The target is listed as bacterial 30S ribosomal protein S15. Its site combines a helical face, rich in aromatic and acidic residues, with a neighbouring loop.

Target sequence: MLPDDLLRRCQDVRRAYRELEIKHHDKEWSIDEDLLALTNDIGNMNRLIMTKQGRYYDETPYTLEHKMAENIWWLIELADRLDIDIQKEMETFLAQKEELLGIKNK

Starting nanobody: EVQLVESGGGLVQAGESLRLSCAASGSIENVDAVGWYRQPPGKQREGVAAISSKDKIWYAESVKGRFAISKANAKNTVYLQMNSLRPEDTAVYYCKVDLGRFSYWGQGTQVTVSS

In silico complex, binder last:
Amino acid sequence: MLPDDLLRRCQDVRRAYRELEIKHHDKEWSIDEDLLALTNDIGNMNRLIMTKQGRYYDETPYTLEHKMAENIWWLIELADRLDIDIQKEMETFLAQKEELLGIKNK
Amino acid sequence: EVQLVESGGGLVQAGESLRLSCAASGSIENVDAVGWYRQPPGKQREGVAAISSKDKIWYAESVKGRFAISKANAKNTVYLQMNSLRPEDTAVYYCKVDLGRFSYWGQGTQVTVSS
């Protein structure tokens, strides 16, 4: 379960980035532009995985761990923009899978 | 807003060294990456070297073994040590700080390497 302060912190970070987008790009990025950025960062993460496996050149200072965290942050941000309570939805998803697969929480 | 000021450029002979500095007006400790780019005369800007927040370092192939990037977080400063300079290293060198979605750039410092 994601801690409540983690989701709030993600929202605070997004708000700070919106201010920078307005100052430097005249308006905040749209949901479509956020999705394009997520798609690009998924691609970057995939390339880093290939580099780790020796199947691609290392062309970036970024780490896989950084890109993984950034991609999770993008999904939390997009959920917020789409009015999805991602914590509730994750709890519902997990509870349904736990029941289906016979997993007991002790 | 972070302002970046490069210094240390100049005219040198091939084979000599220069050290570039980039002073940031704010903390660079938690930025996603800091780095150096260059724009040779009549060409597009290209990446030279970068350090991520995880201290991973990247170099362009053309400068590997000759250039060394470093940073001093306590001084909010990024450095580029350029050894064994060649005429093709002639360019305006720019400092960049990447905040994730947004980057700040310096105004550039000229490096000219004569044969």

All structures and binding changes here are computational predictions, not experimental observations. Numbering is sequential along each chain, with no antibody scheme. Every mutation is made in the current lead, initially the starting nanobody.

## Mutant 1

Do S52K, R101W and Y104I together weaken the interaction? Yes, it is predicted to weaken greatly. In the current lead, S52 hydrogen-bonds to the target's P61 backbone, R101 forms salt bridges with target E21 and D34, and Y104 touches target H24. The mutant cannot be placed reliably, and no single mutation can be blamed.

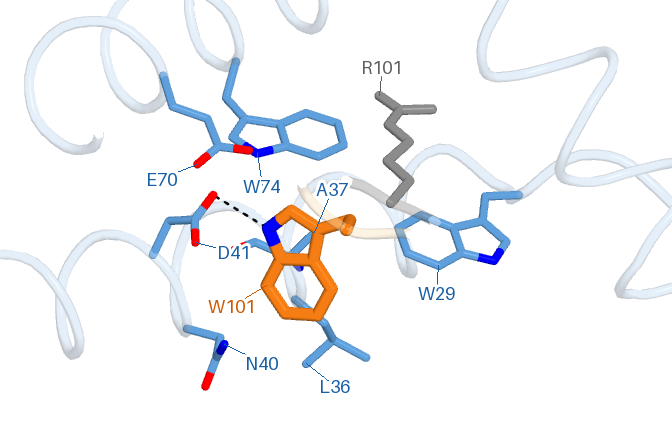
R101W, with the old side chain gray, the new one orange, and target residues including W29, D41 and W74 blue. Dashes in these pictures mark polar contacts in a single prediction; a bond that most other predictions lack is treated as absent in the text.

## Mutant 2

Is the S52I, L99F mutant predicted to bind more strongly? No, it appears to bind far more weakly, with no dependable pose. Isoleucine lacks serine's hydroxyl and may crowd target P61. Binder L99 bonds to target Y17 through its backbone, so phenylalanine's effect is unclear.

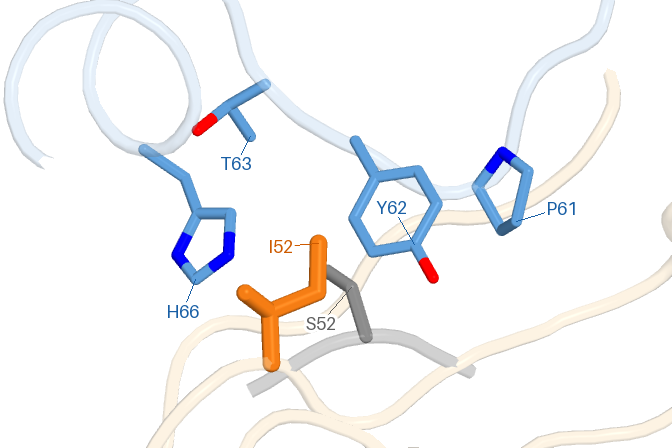
S52I beside target P61, Y62, T63 and H66.

## Mutant 3

What verdict would you give D32Q, K56N and D98L? Very unfavourable; predicted binding falls and the pose becomes uncertain. The original residues hydrogen-bond to target H66, pair with target D58 and hydrogen-bond to target Y62, respectively. Disturbing these polar links together plausibly explains the loss.

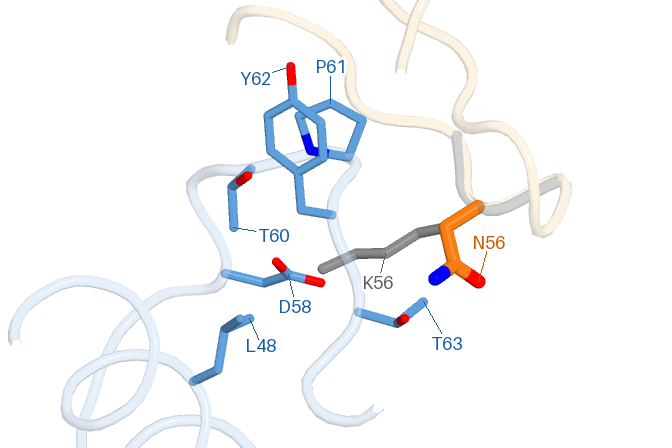
K56N, overlaid on the earlier pose, near target D58, T60 and Y62.

## Mutant 4

How does S52T alter the interaction? The modelled interaction is greatly diminished, leaving no reliable pose. Threonine keeps a hydroxyl but adds a methyl group, suggesting that serine's position against target P61 has little room to spare.

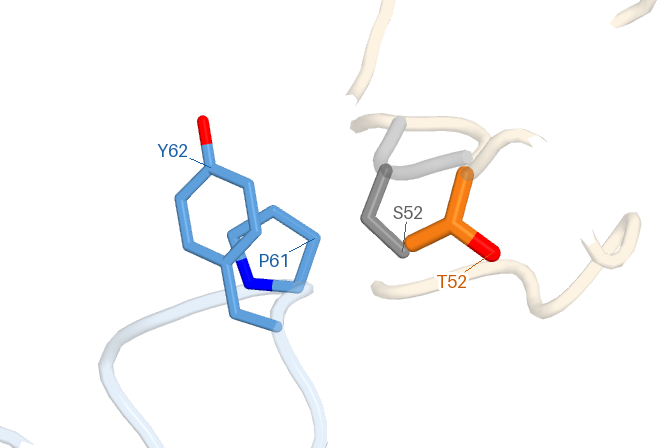
S52T beside target P61 and Y62.

## Mutant 5

Does binding get worse or better with D32H? Much worse, the prediction suggests. Histidine removes a negative charge near target E70, which might seem helpful, but also replaces the hydrogen-bond partner of target H66. That bond or aspartate's smaller size may matter more, though the new pose is too uncertain to tell.

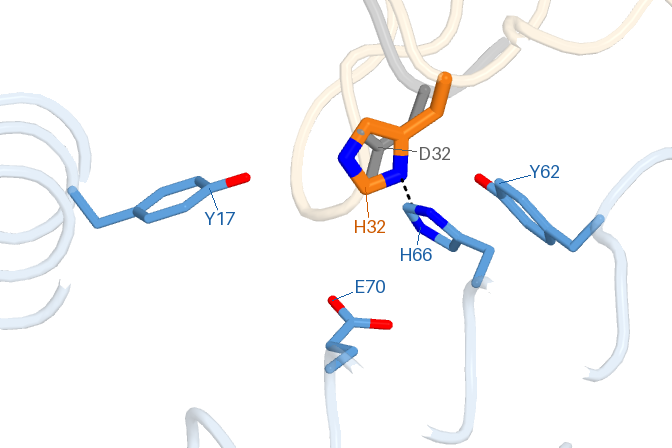
D32H near target Y62, H66 and E70.

## Mutant 6

Do S52L, W58K and L99F weaken the interaction? Yes, severely in the model, which finds no convincing pose. The binder loses the ring lying along target E59, T60 and P61. It also enlarges position 52, like the other poorly performing serine replacements, but these effects cannot be separated.

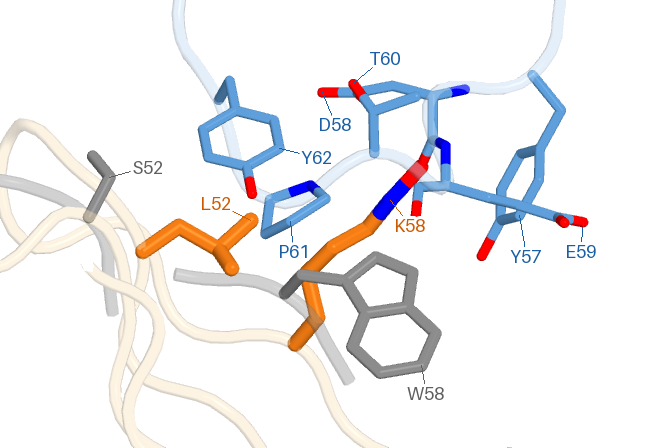
W58K and S52L along target residues Y57 to Y62.

## Mutant 7

Is the K56H, W58Y, R101I mutant predicted to bind more strongly? No, it appears comparable and is not kept. Salt bridges to target D58, E21 and D34 disappear, along with hydrogen bonds to the loop backbone. However, binder H56 and Y58 still cover target P61, while I101 meets target Y17, W29 and W74. This retained packing may sustain the interface.

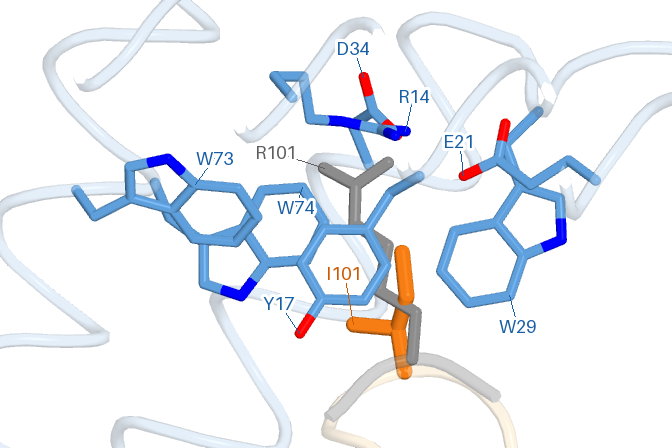
R101I among target Y17, E21, W29 and W74.

## Mutant 8

What verdict would you give R101F? Neutral; predicted binding is flat, and the current lead stays. Phenylalanine gives up arginine's salt bridges but keeps its contacts with target Y17, W29, W73 and W74 and removes a positive charge near target R14. These gains and losses may cancel.

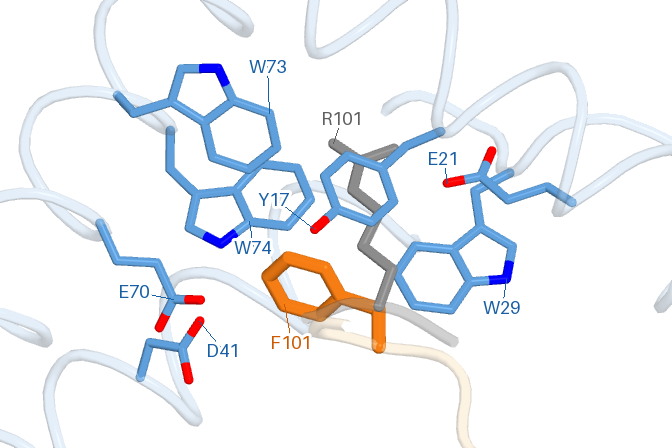
R101F among target Y17, W29, W73 and W74.

## Mutant 9

How do D98K and F102W alter the interaction? It is predicted to diminish sharply, with no trustworthy pose. Lysine reverses the charge of the residue that hydrogen-bonds to target Y62, and tryptophan adds bulk beside target H24. Either could be responsible.

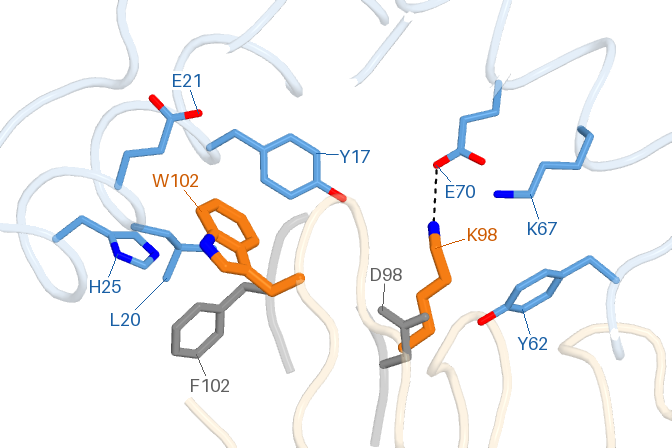
F102W and D98K with target L20, H25, Y62 and K67.

## Mutant 10

Does binding get worse or better with K56I, L99I and G100Y? Far worse, according to the model. Binder K56 loses the charged tip that engages target D58 and the loop backbone, while G100, previously just grazing target Y17, gains a ring. Without a reliable pose, the cause remains unresolved.

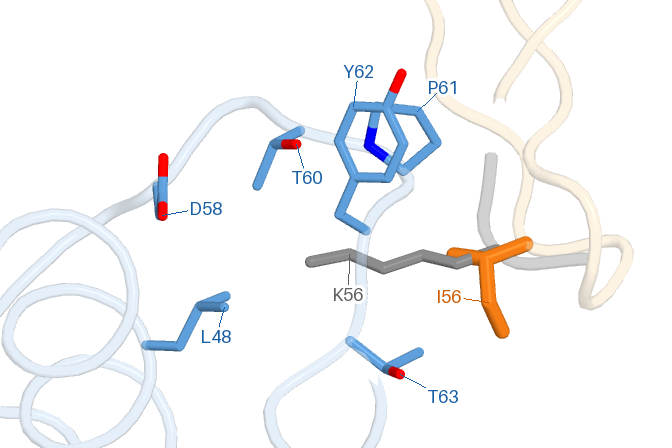
K56I near target D58, T60, P61 and T63.

## Mutant 11

Do K54R and W58Y weaken the interaction? No, it is predicted to tighten, and this mutant becomes the current lead. Arginine keeps lysine's contact with target T63 and also reaches H66. Tyrosine preserves packing along target E59 to P61 without tryptophan's hydrogen bond. The added reach may help, although K54R is not tested alone.

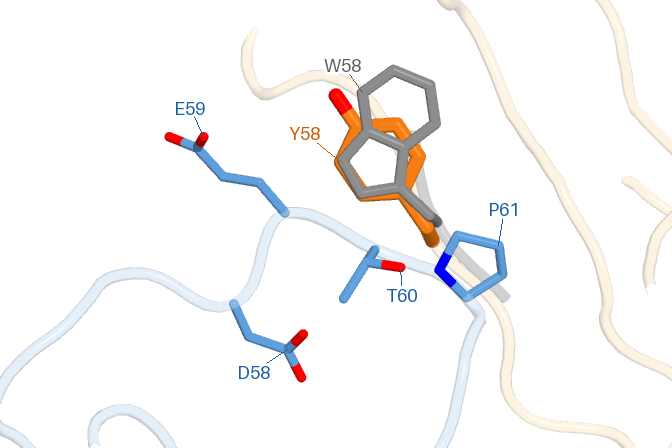
W58Y against target D58, E59, T60 and P61.

## Mutant 12

Is the G100L, R101S, F102T mutant predicted to bind more strongly? No, it appears to bind more weakly. Leucine gains packing against target Y17, E70, W73 and W74. But serine loses the salt bridge to target E21 and most of arginine's aromatic contacts, while threonine touches only target H24. Those losses probably outweigh the gain.

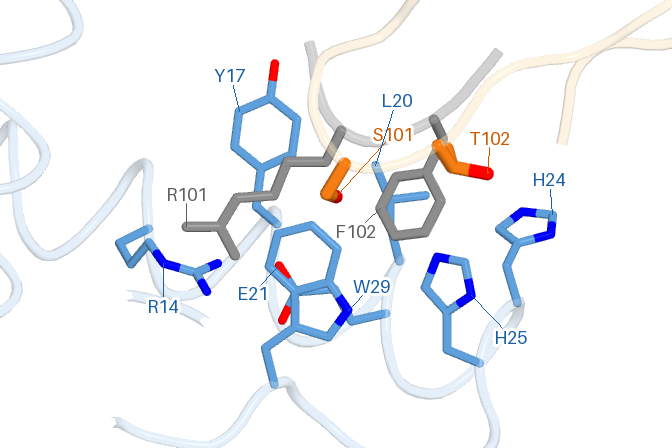
R101S and F102T near target E21, H24, H25 and W29.

## Mutant 13

What verdict would you give G100W, R101K and Y104M? Favourable; predicted binding goes up, and all three mutations carry forward. Where glycine makes almost no contact, tryptophan nestles against target Y17, W73 and W74 and hydrogen-bonds to D41 and E70. Its large ring and polar NH seem suited to this aromatic, acidic patch. Lysine keeps the salt bridge to target E21, while methionine loses tyrosine's hold on target H24.

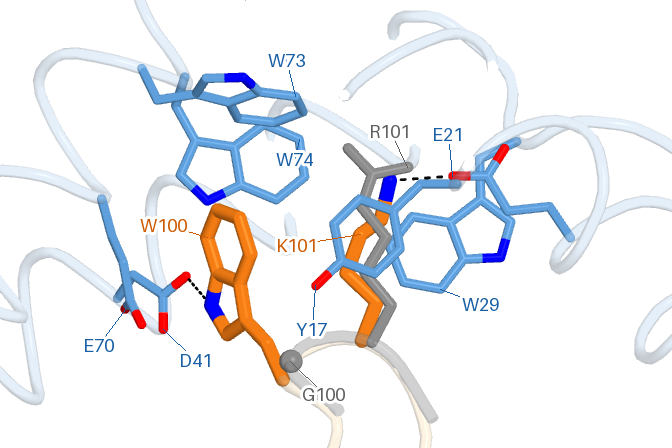
R101K and G100W among target Y17, E21, D41, E70 and W74.

## Mutant 14

How do the reversions W100G and K101R alter the interaction? The computed interaction is diminished, so the current lead stands. Tryptophan's packing and hydrogen bonds vanish, and arginine again sits near the like charge of target R14. Because binder M104 remains, the comparison supports W100 and K101 as a pair without separating them.

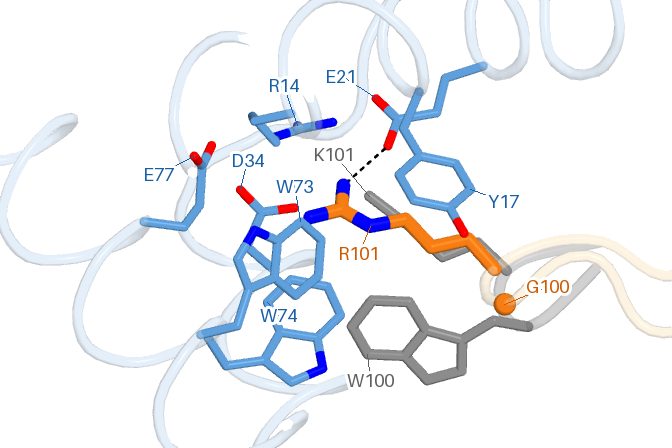
K101R and W100G near target R14, Y17, E21 and W73.

## Mutant 15

Does binding get worse or better with F102I? Better, the model predicts, and the mutation joins the current lead. Isoleucine keeps contact with target L20, H24 and H25 but releases Y17 and E21. Meanwhile, binder K101 gains packing against target E21 and W73, and its backbone hydrogen-bonds to target H25. A smaller neighbour may let the lysine settle closer.

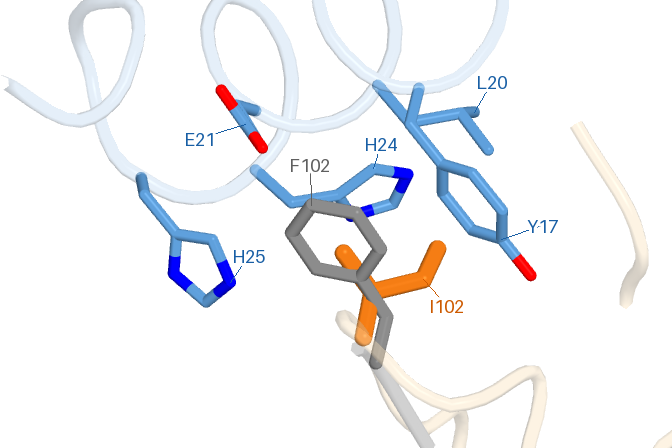
F102I beside target L20, H24 and H25.

## Mutant 16

Do A33R, R54F and K101H weaken the interaction? Yes, predicted binding drops steeply and no clear pose emerges. Arginine may crowd target Y62 where alanine fits, phenylalanine replaces a flexible chain against target T63 and H66, and histidine probably forfeits the salt bridge to target E21. Their individual costs are unknown.

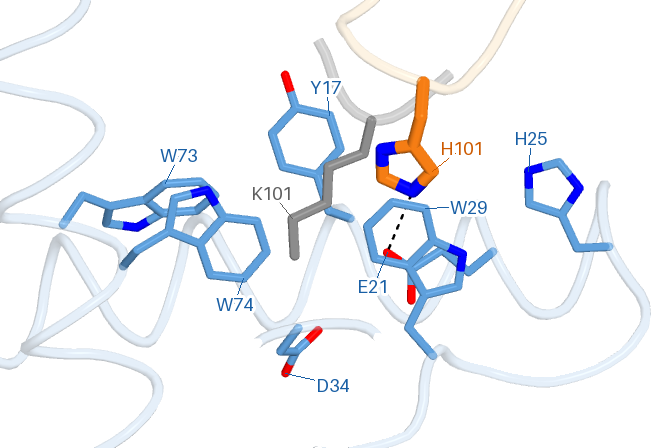
K101H among target Y17, E21, H25 and W29.

## What the target wants

The best design is mutant 15, carrying K54R, W58Y, G100W, R101K, F102I and Y104M. It has a confidently modelled interface and is predicted to bind far better than the starting nanobody.

Final sequence: EVQLVESGGGLVQAGESLRLSCAASGSIENVDAVGWYRQPPGKQREGVAAISSRDKIYYAESVKGRFAISKANAKNTVYLQMNSLRPEDTAVYYCKVDLWKISMWGQGTQVTVSS

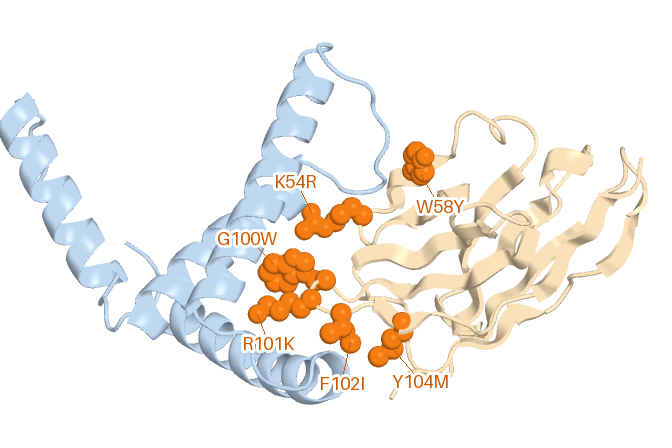
The final complex, with the target pale blue, the binder pale orange and the mutated side chains as orange spheres.

Along the target loop around P61, the predictions favour a binder with a small serine at 52, and R54 together with an aromatic Y58. Binder K56 adds a salt bridge and hydrogen bonds, though one comparable mutant does without them.

On the helical face, they favour tryptophan at binder position 100 paired with lysine at 101, combining aromatic packing with polar bonds to acidic residues. Position 101 also tolerates phenylalanine in the starting design, and 102 does better with compact, hydrophobic isoleucine than with phenylalanine.

They argue against enlarging binder S52, placing histidine at 32, or shrinking 101 and 102 together to small polar residues. Keeping binder A33 and D98 against target Y62 also looks prudent, although that evidence comes only from combined mutations.